Substitutions in a nanobody against Imm1

The target was the bacterial immunity protein Imm1, shown here as a sequence that may be only one domain of it: MDRYQEIWVEGPNDQSLCALINGEVGWLMYLRHKGDTGFSSRNPDYVGAADAEIDYMLNNGQQDWYPASWALPLTLVNQALDYFRSTGTVPPFITWHDDSGD

The starting nanobody, numbered sequentially along its chain, was: QVQLVETGGGLVQPGGSLRLSCTASGFSFSHFSVTWYRQAPGKQRELVAVIRFGSDGANYTDSVRGRFTISRDNTKNMVYLQMNSLKPEDTAVYYCNVFRFGSWGQGTQVTVSS

The predicted pose of the binder on its target:
């Protein structure tokens, strides 16, 4: 099983949920439609170093780094994926950041 | 909703320099890695440079390493690509993007010819 995964789940009305996974953690992104500014997950229970980062390898070969405080335990990531597969709606148990920048 | 705007391209002689700029309306770059890509006629779009979130860390494809510099100014919501020592093989349309966007901007044309 690869350490890195990029998982996309499409909903019935153009919404989508993406998970970037590195081993036992992952980072979630929710889009309401194509071209959406979207939302990304935060971990309110994070207790590590404030400047720690986690890398992710994308399917196109690009490597990205993001704060470790944004990553969730893999069990919660899988729960969010399963919720979205069954409902097509944003998982309500995830803490979301609005990425609109305004 | 998200609209990507690339600027700064042009015609330049070999050995010359250009500075490309990238911004997105309705989206803040400050919390994401931002990538420059390029596409030459008849070729696939290729990764050129990536600037990491929250740091000055950058990665480059081998053919531009040492010649191109990616940078960001989060107060202006801008990402830049400084291109020095340009070669004819750098001729392409240049695009910026963030991983999860499902669409591309118009790009900016860079032409390097003697």
């Amino acid at each position: 099983m690869d350490r890195y995964q990029e998982i996309w789940v499409e909903g019935p009305n153009d919404q989508s949920l993406c998970a970037l996974i590195n081993g036992e953690v992952g980072w979630l992104m929710y889009l309401r439609h194509k071209g959406d500014t979207g939302f990304s997950s935060r971990n309110p229970d994070y207790v590590g170093a404030a400047d720690a980062e986690i890398d992710y390898m994308l399917n196109n070969g690009q490597q990205d780094w993001y704060p470790a405080s944004w990553a969730l335990p893999l069990t919660l990531v899988n729960q969010a994926l399963d919720y979205f597969r069954s409902t097509g709606t944003v998982p309500p148990f995830i803490t979301w950041h609005d990425d609109s920048g305004d | 909703q998200v609209q990507l705007v690339e600027t700064g391209g042009g015609l330049v002689q070999p050995g010359g320099s250009l500075r490309l700029s990238c911004t997105a309306s309705g989206f803040s770059f400050s919390h994401f890695s931002v990538t420059w890509y390029r596409q030459a006629p008849g070729k696939q779009r290729e990764l050129v440079a990536v600037i990491r979130f929250g740091s000055d860390g950058a990665n480059y494809t081998d053919s531009v390493r040492g010649r191109f510099t990616i940078s960001r100014d989060n107060t202006k919501n801008m990402v830049y690509l400084q291109m020095n020592s340009l070669k004819p093989e750098d001729t392409a349309v240049y695009y910026c993007n963030v991983f999860r966007f499902g669409s591309w901007g118009q790009g900016t044309q860079v032409t390097v010819s003697s």

All the structures and binding effects that follow came from computation, not measurement.

We begin with F32I, in the binder's CDR1, where the phenylalanine lay against the target's W27 and D99. Judged against the starting design, it conferred diminished predicted binding. The complex could no longer be placed reliably, so we can only infer that a branched side chain was a poor stand-in for the flat ring. The starting design remained the running best.

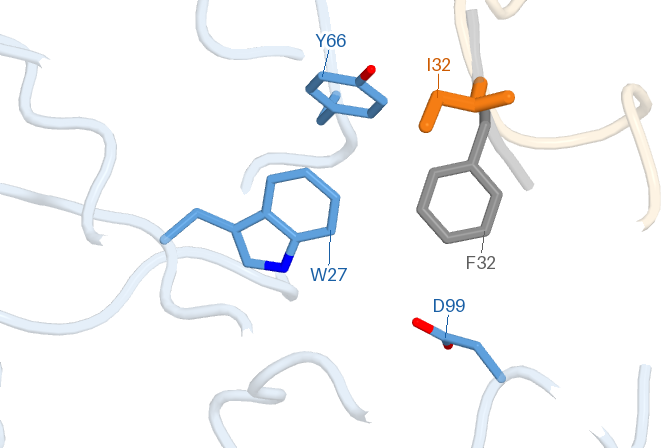
F32I near the target's W27, Y66 and D99, with the old side chain in gray, the new one in orange and target residues in blue. These views use one predicted model apiece and draw its polar contacts as dashes; the text counts only contacts that most of the models share.

F99P changed a CDR3 ring that rested on a hydrophobic patch formed by the target's W8, L20, M29 and L58. Checked in silico, it looked like a wash, and it was not kept. Proline touched the target's Q62 and D64 instead. The binder's N97, R100 and F101 gained contacts while its V2, F27 and F32 lost some, so a rearranged interface may have made up for the missing ring.

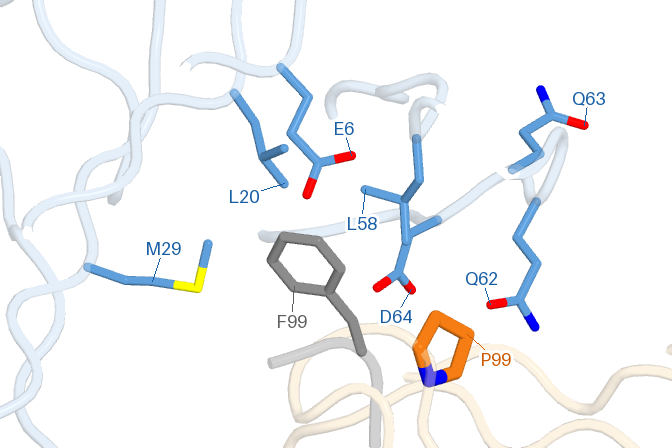
F99P with the target's L20, M29, L58, Q62 and D64.

F99L put leucine in place of that same ring on the hydrophobic patch. Its predicted effect on binding was detrimental, and phenylalanine stayed. No dependable binding mode emerged, leaving no contacts to explain why leucine fared worse than proline. Hydrophobic character alone was apparently not enough.

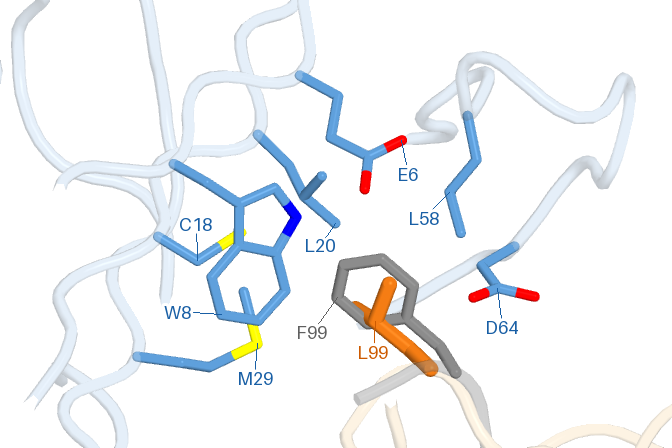
F99L with the target's W8, L20, M29 and L58.

Back in CDR1, S33N replaced a serine that had a backbone hydrogen bond with the target's Y66. Against the running best, it conferred improved predicted binding and was carried forward. Asparagine lay against Y66, while the binder's H31 lost touch with the target's W70, and its F32 with W27 and D99. The slightly longer side chain may have fitted better beside the tyrosine, but these contacts did not clearly explain the gain.

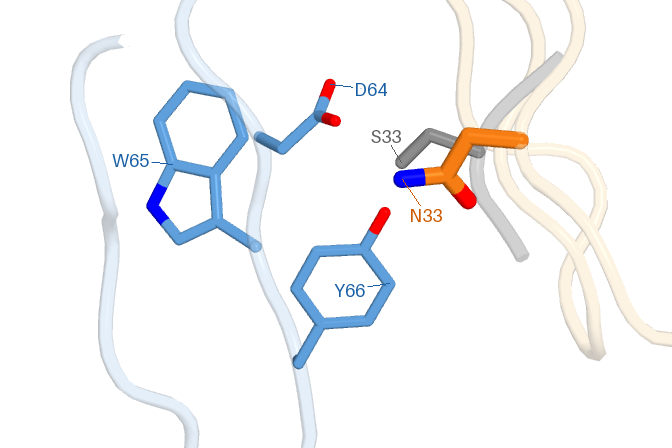
S33N with the target's D64, W65 and Y66.

N33Y then exchanged that asparagine, lying against the target's Y66, for an aromatic ring. In silico, this looked like a large downgrade, and asparagine stayed. The modelled complex had no settled arrangement. Since both serine and asparagine had been accommodated, the likeliest reading is that tyrosine was too bulky.

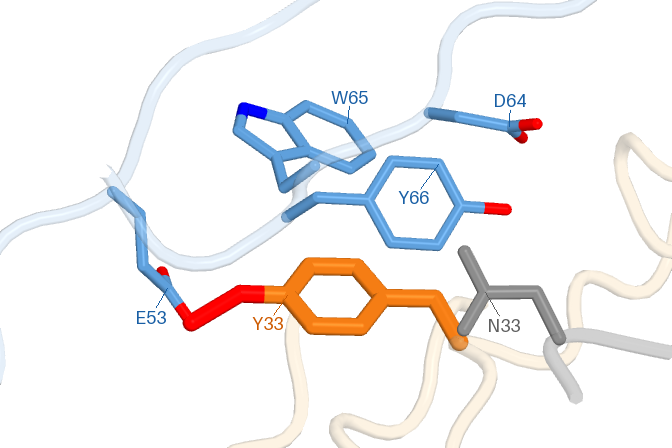
N33Y with the target's E53, D64, W65 and Y66.

G102K added a side chain in CDR3, where glycine had made no lasting contact with the target. The computed effect on binding was favorable, and this design became the running best. Lysine lay against the target's W8 and formed a salt bridge with its E10. Lysine suits such a spot because its hydrocarbon stem can cover a ring while its charged tip reaches an acid, and either feature could have helped.

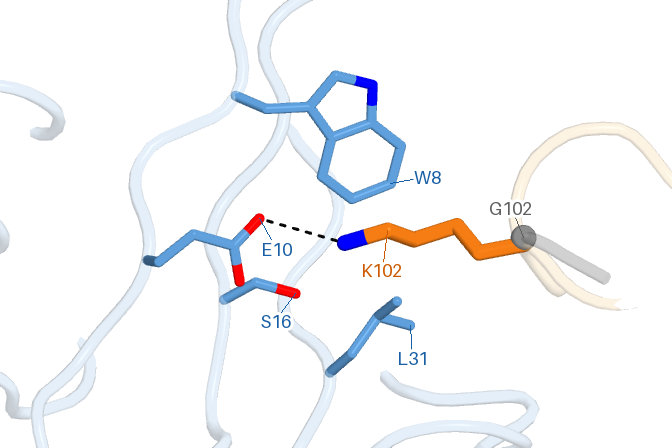
G102K with the target's W8, E10, S16 and L31.

S28T+K102Q changed a CDR1 serine that only grazed the target's D102, along with the lysine that contacted W8 and E10. Compared with the running best, the pair conferred essentially no change in predicted binding and was set aside. Threonine just brushed the target's G101. Glutamine kept the W8 contact and traded the salt bridge for a hydrogen bond to the target's S16, while the binder's R100 gained packing against W8 and D99. This suggested that the charge at binder position 102 was dispensable, although neither substitution was tested alone.

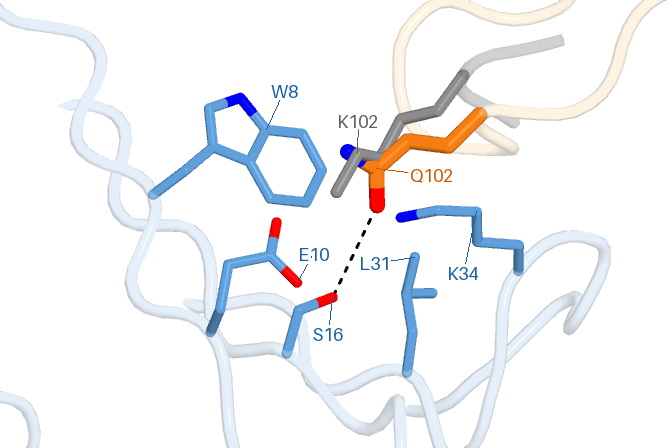
K102Q with the target's W8, E10 and S16.

R52K+R100L changed two binder arginines. In CDR2, R52 had formed a salt bridge with the target's E53 and leaned on W65. In CDR3, R100 had lain across the target's M29 and L31, hydrogen bonded to the backbone of T37 and paired with D99. Checked computationally, the combination looked like a major downgrade and was dropped. No reliable complex was found. Lysine preserved a positive charge, whereas leucine could supply neither of R100's polar interactions, but this design could not apportion the loss.

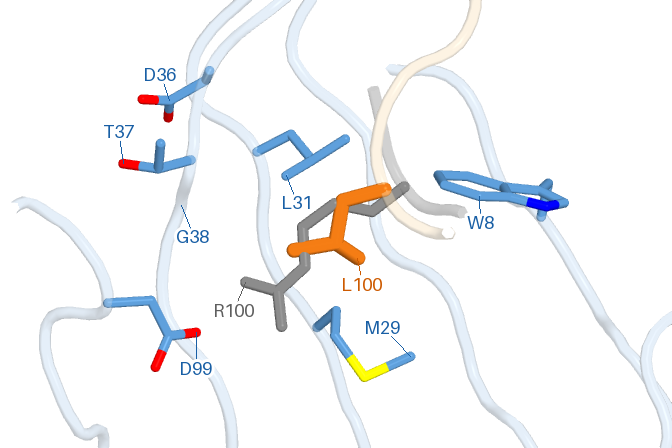
R100L with the target's M29, L31, T37 and D99.

F101N altered the neighboring CDR3 residue, whose ring sat against T37 in a target loop. The predicted effect was strongly detrimental, so phenylalanine was retained. Asparagine held no consistent contact with the target. A short polar group was probably unable to replace the nonpolar surface that had covered the threonine.

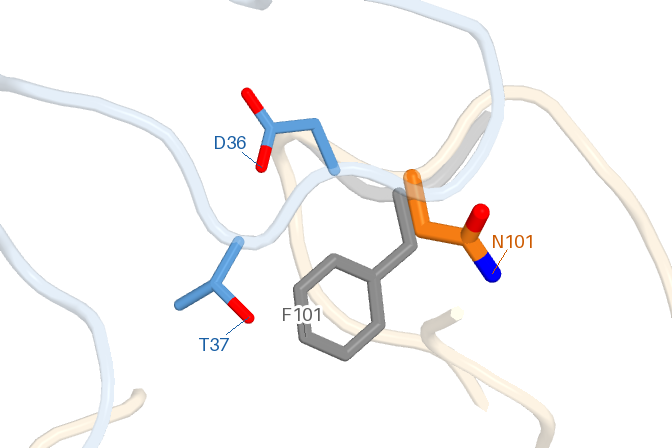
F101N with the target's D36 and T37.

F99Y added a hydroxyl to the ring that, in the running best, touched the target's E6, W8, C18, L20, M29 and L58. It conferred no appreciable change in modelled binding and was not adopted. Tyrosine hydrogen bonded to E6 and lay against E6, L58 and N60, giving up the rest of the patch. The new polar bond plausibly offset the lost hydrophobic contact.

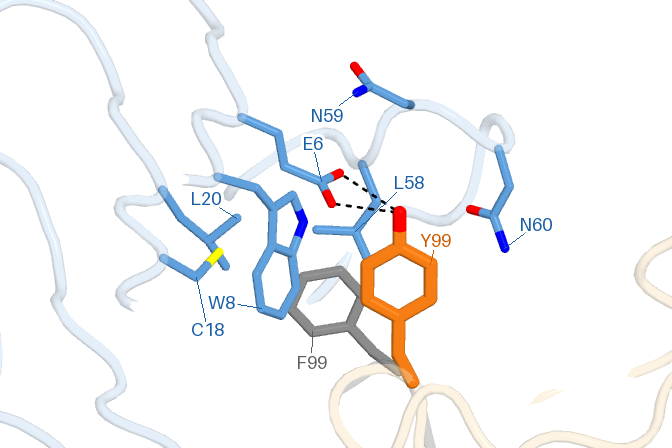
F99Y with the target's E6, W8, L58 and N60.

N33S+F101D restored serine where asparagine met the target's Y66, and put an acid where phenylalanine met T37. In silico, it looked like a steep downgrade, with no trustworthy placement of the binder, and both substitutions were discarded. The first undid an earlier gain. The second removed a nonpolar contact and may have brought negative charge close to the target's D36. Either or both could have been responsible.

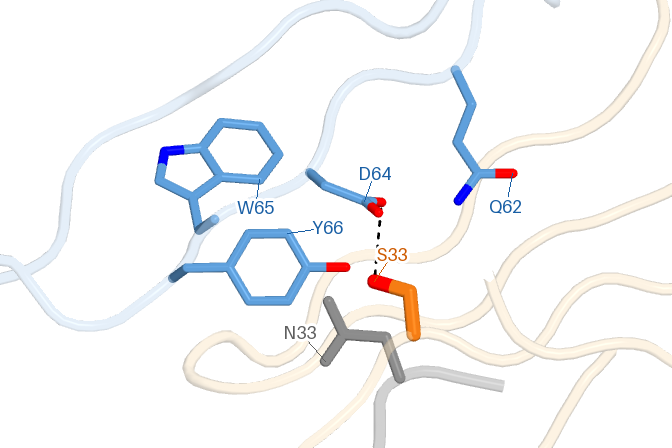
N33S with the target's Q62, D64, W65 and Y66.

R100I changed only the arginine that engaged the target's M29, L31, T37 backbone and D99. Its computed effect on binding was severely detrimental, and arginine stayed. Again the complex could not be modelled with confidence. Isoleucine is hydrophobic, but it lacks arginine's reach, charge and side-chain hydrogen bond donors, which this site probably needed. The same reasoning would fit the earlier design containing R100L.

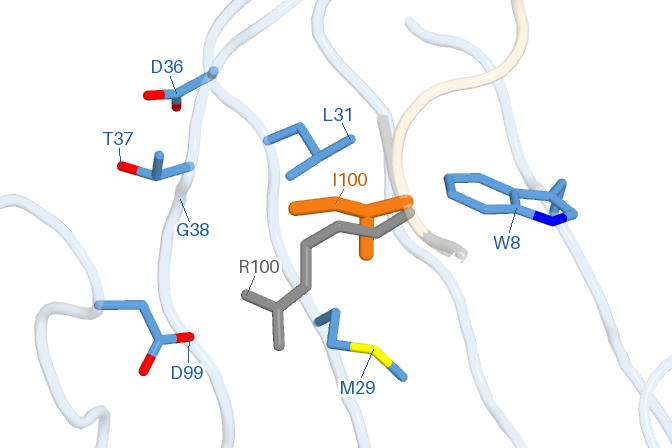
R100I with the target's M29, L31, T37 and D99.

F53L+F99I replaced two binder rings, one in CDR2 against the target's Y66 and W70, the other on the patch around W8 and M29. Relative to the running best, the pair conferred greatly diminished predicted binding and was not kept. Leucine held both of the old contacts and added the target's P67, whereas isoleucine reached only L20 and L58. The binder's F32 and F101 also left the target's T37, although F32 and N33 gained contacts elsewhere. Poorer coverage of the patch and the loop was a plausible cause, but neither substitution was isolated.

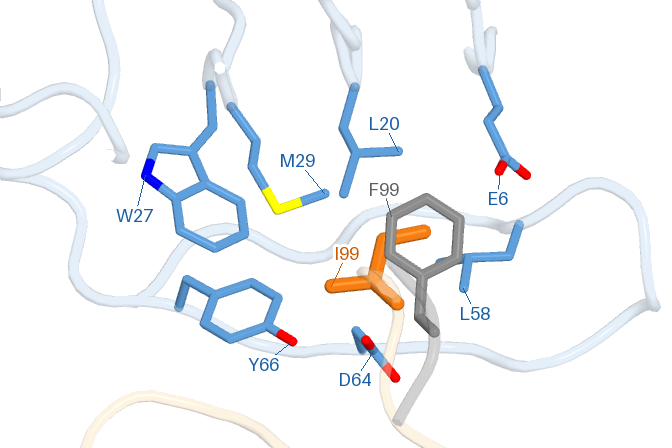
F99I with the target's L20, M29 and L58.

F101Y added a hydroxyl to the binder ring resting on the target's T37. On computational checking, it looked like a downgrade, and the running best stood. Tyrosine touched the target's G35 instead of T37. Perhaps the hydroxyl could not be accommodated in the old orientation, so that the ring moved off the threonine.

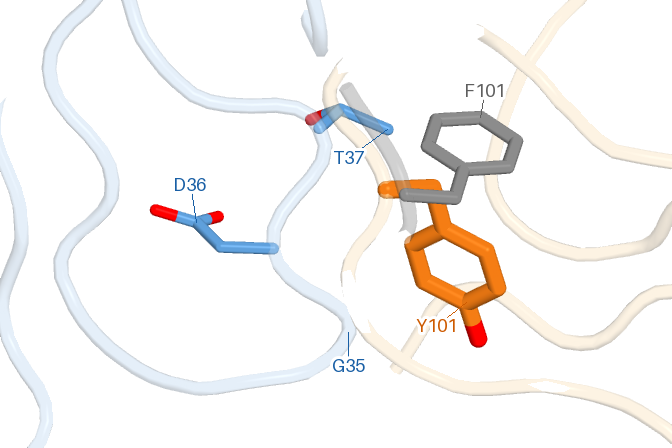
F101Y with the target's G35, D36 and T37.

F99N placed a small amide where phenylalanine spanned the target's hydrophobic patch and touched E6. The predicted effect was detrimental, and the substitution was left behind. Asparagine hydrogen bonded to E6 but packed only against L58. Tyrosine had made a similar bond and broken even, so its greater surface may have made the difference.

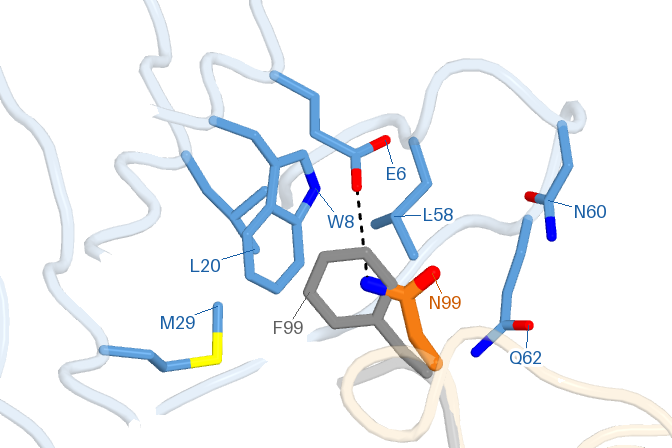
F99N with the target's E6, W8, L20, M29 and L58.

G54F+F101L changed a CDR2 glycine with no persistent target contact and the CDR3 ring on the target's T37. Judged against the running best, it conferred improved predicted binding, and both substitutions were carried forward. The new F54 lay against the target's D51, E53 and P67, while L101 kept T37 and added G35. The binder's N33 gained a hydrogen bond to the target's W65 backbone, and its S55 gained one to E53. Its R100 now packed against T37, though its V2 lost contact with G35. Covering fresh surface while keeping a nonpolar group on T37 probably helped, but the credit belonged to the pair.

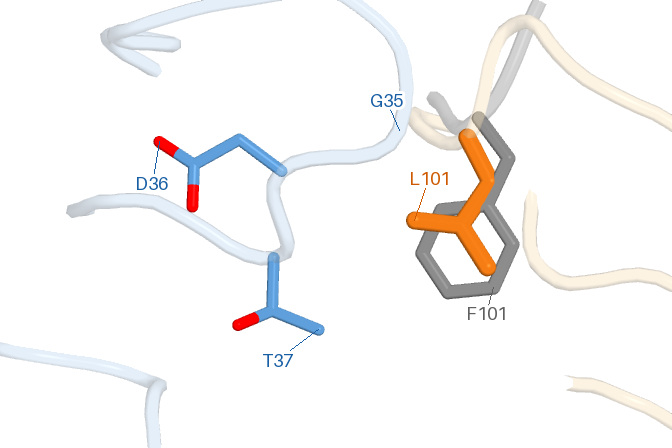
F101L with the target's G35, D36 and T37.

R52W replaced the CDR2 arginine, which by then was only resting against the target's W65. In silico, it looked like an upgrade and became the running best. Tryptophan kept the W65 contact and hydrogen bonded to the backbone of the target's Q63. The binder's N33 and Y37 gained hydrogen bonds to Y66 and N60 respectively, and its V50 met Q62, while its F53 lost P67 and its N59 lost W65. An indole offers both a broad face and a hydrogen bond donor, which likely suited this stretch of target strand.

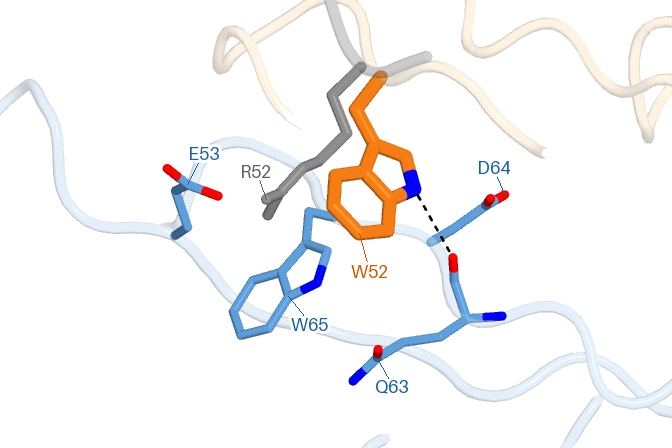
R52W with the target's E53, Q63, D64 and W65.

That design was the best overall. It carried S33N+R52W+G54F+F101L+K102 in place of the original residues, with the lysine coming from G102K, and it had a confidently modelled interface and far better predicted binding than the start.

Its sequence was: QVQLVETGGGLVQPGGSLRLSCTASGFSFSHFNVTWYRQAPGKQRELVAVIWFFSDGANYTDSVRGRFTISRDNTKNMVYLQMNSLKPEDTAVYYCNVFRLKSWGQGTQVTVSS

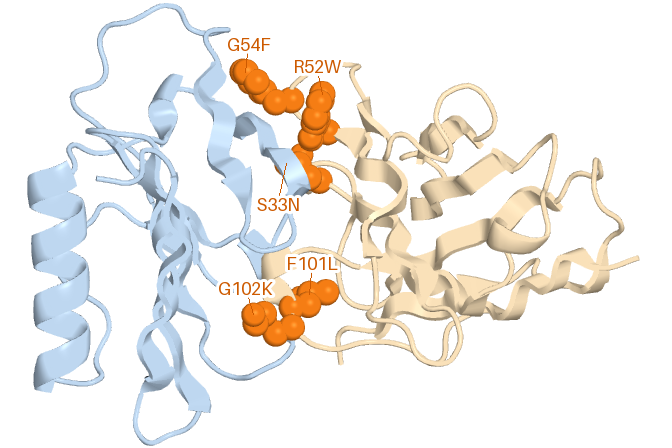
The final complex, with the target in pale blue, the binder in pale orange and side chains that differ from the start as orange spheres.

So what did the predictions favor against Imm1? In the binder's CDR3, they favored arginine at 100, reaching the target's T37 backbone and D99, and phenylalanine at 99, covering the patch around W8, L20, M29 and L58. Tyrosine and proline broke even at 99 through different contacts, but nothing improved on phenylalanine. Position 101 did best with a nonpolar side chain on the target's T37, and 102 with a long one against W8. The lysine's salt bridge was absent from the final model.

Along the target's N60 to W70 stretch, they favored a compact hydrogen bonding residue at binder position 33, supported by T35 and framework Y37 bonding to the target's Q62. The best design presented aromatic rings at binder positions 52, 53 and 54, against the target's W65, Y66 and P67, though only the tryptophan's benefit was shown alone.

The predictions argued against isoleucine at binder position 32, a bulky ring at 33, leucine or asparagine at 99, aliphatic replacements for R100, and polar groups at 101, even a single added hydroxyl.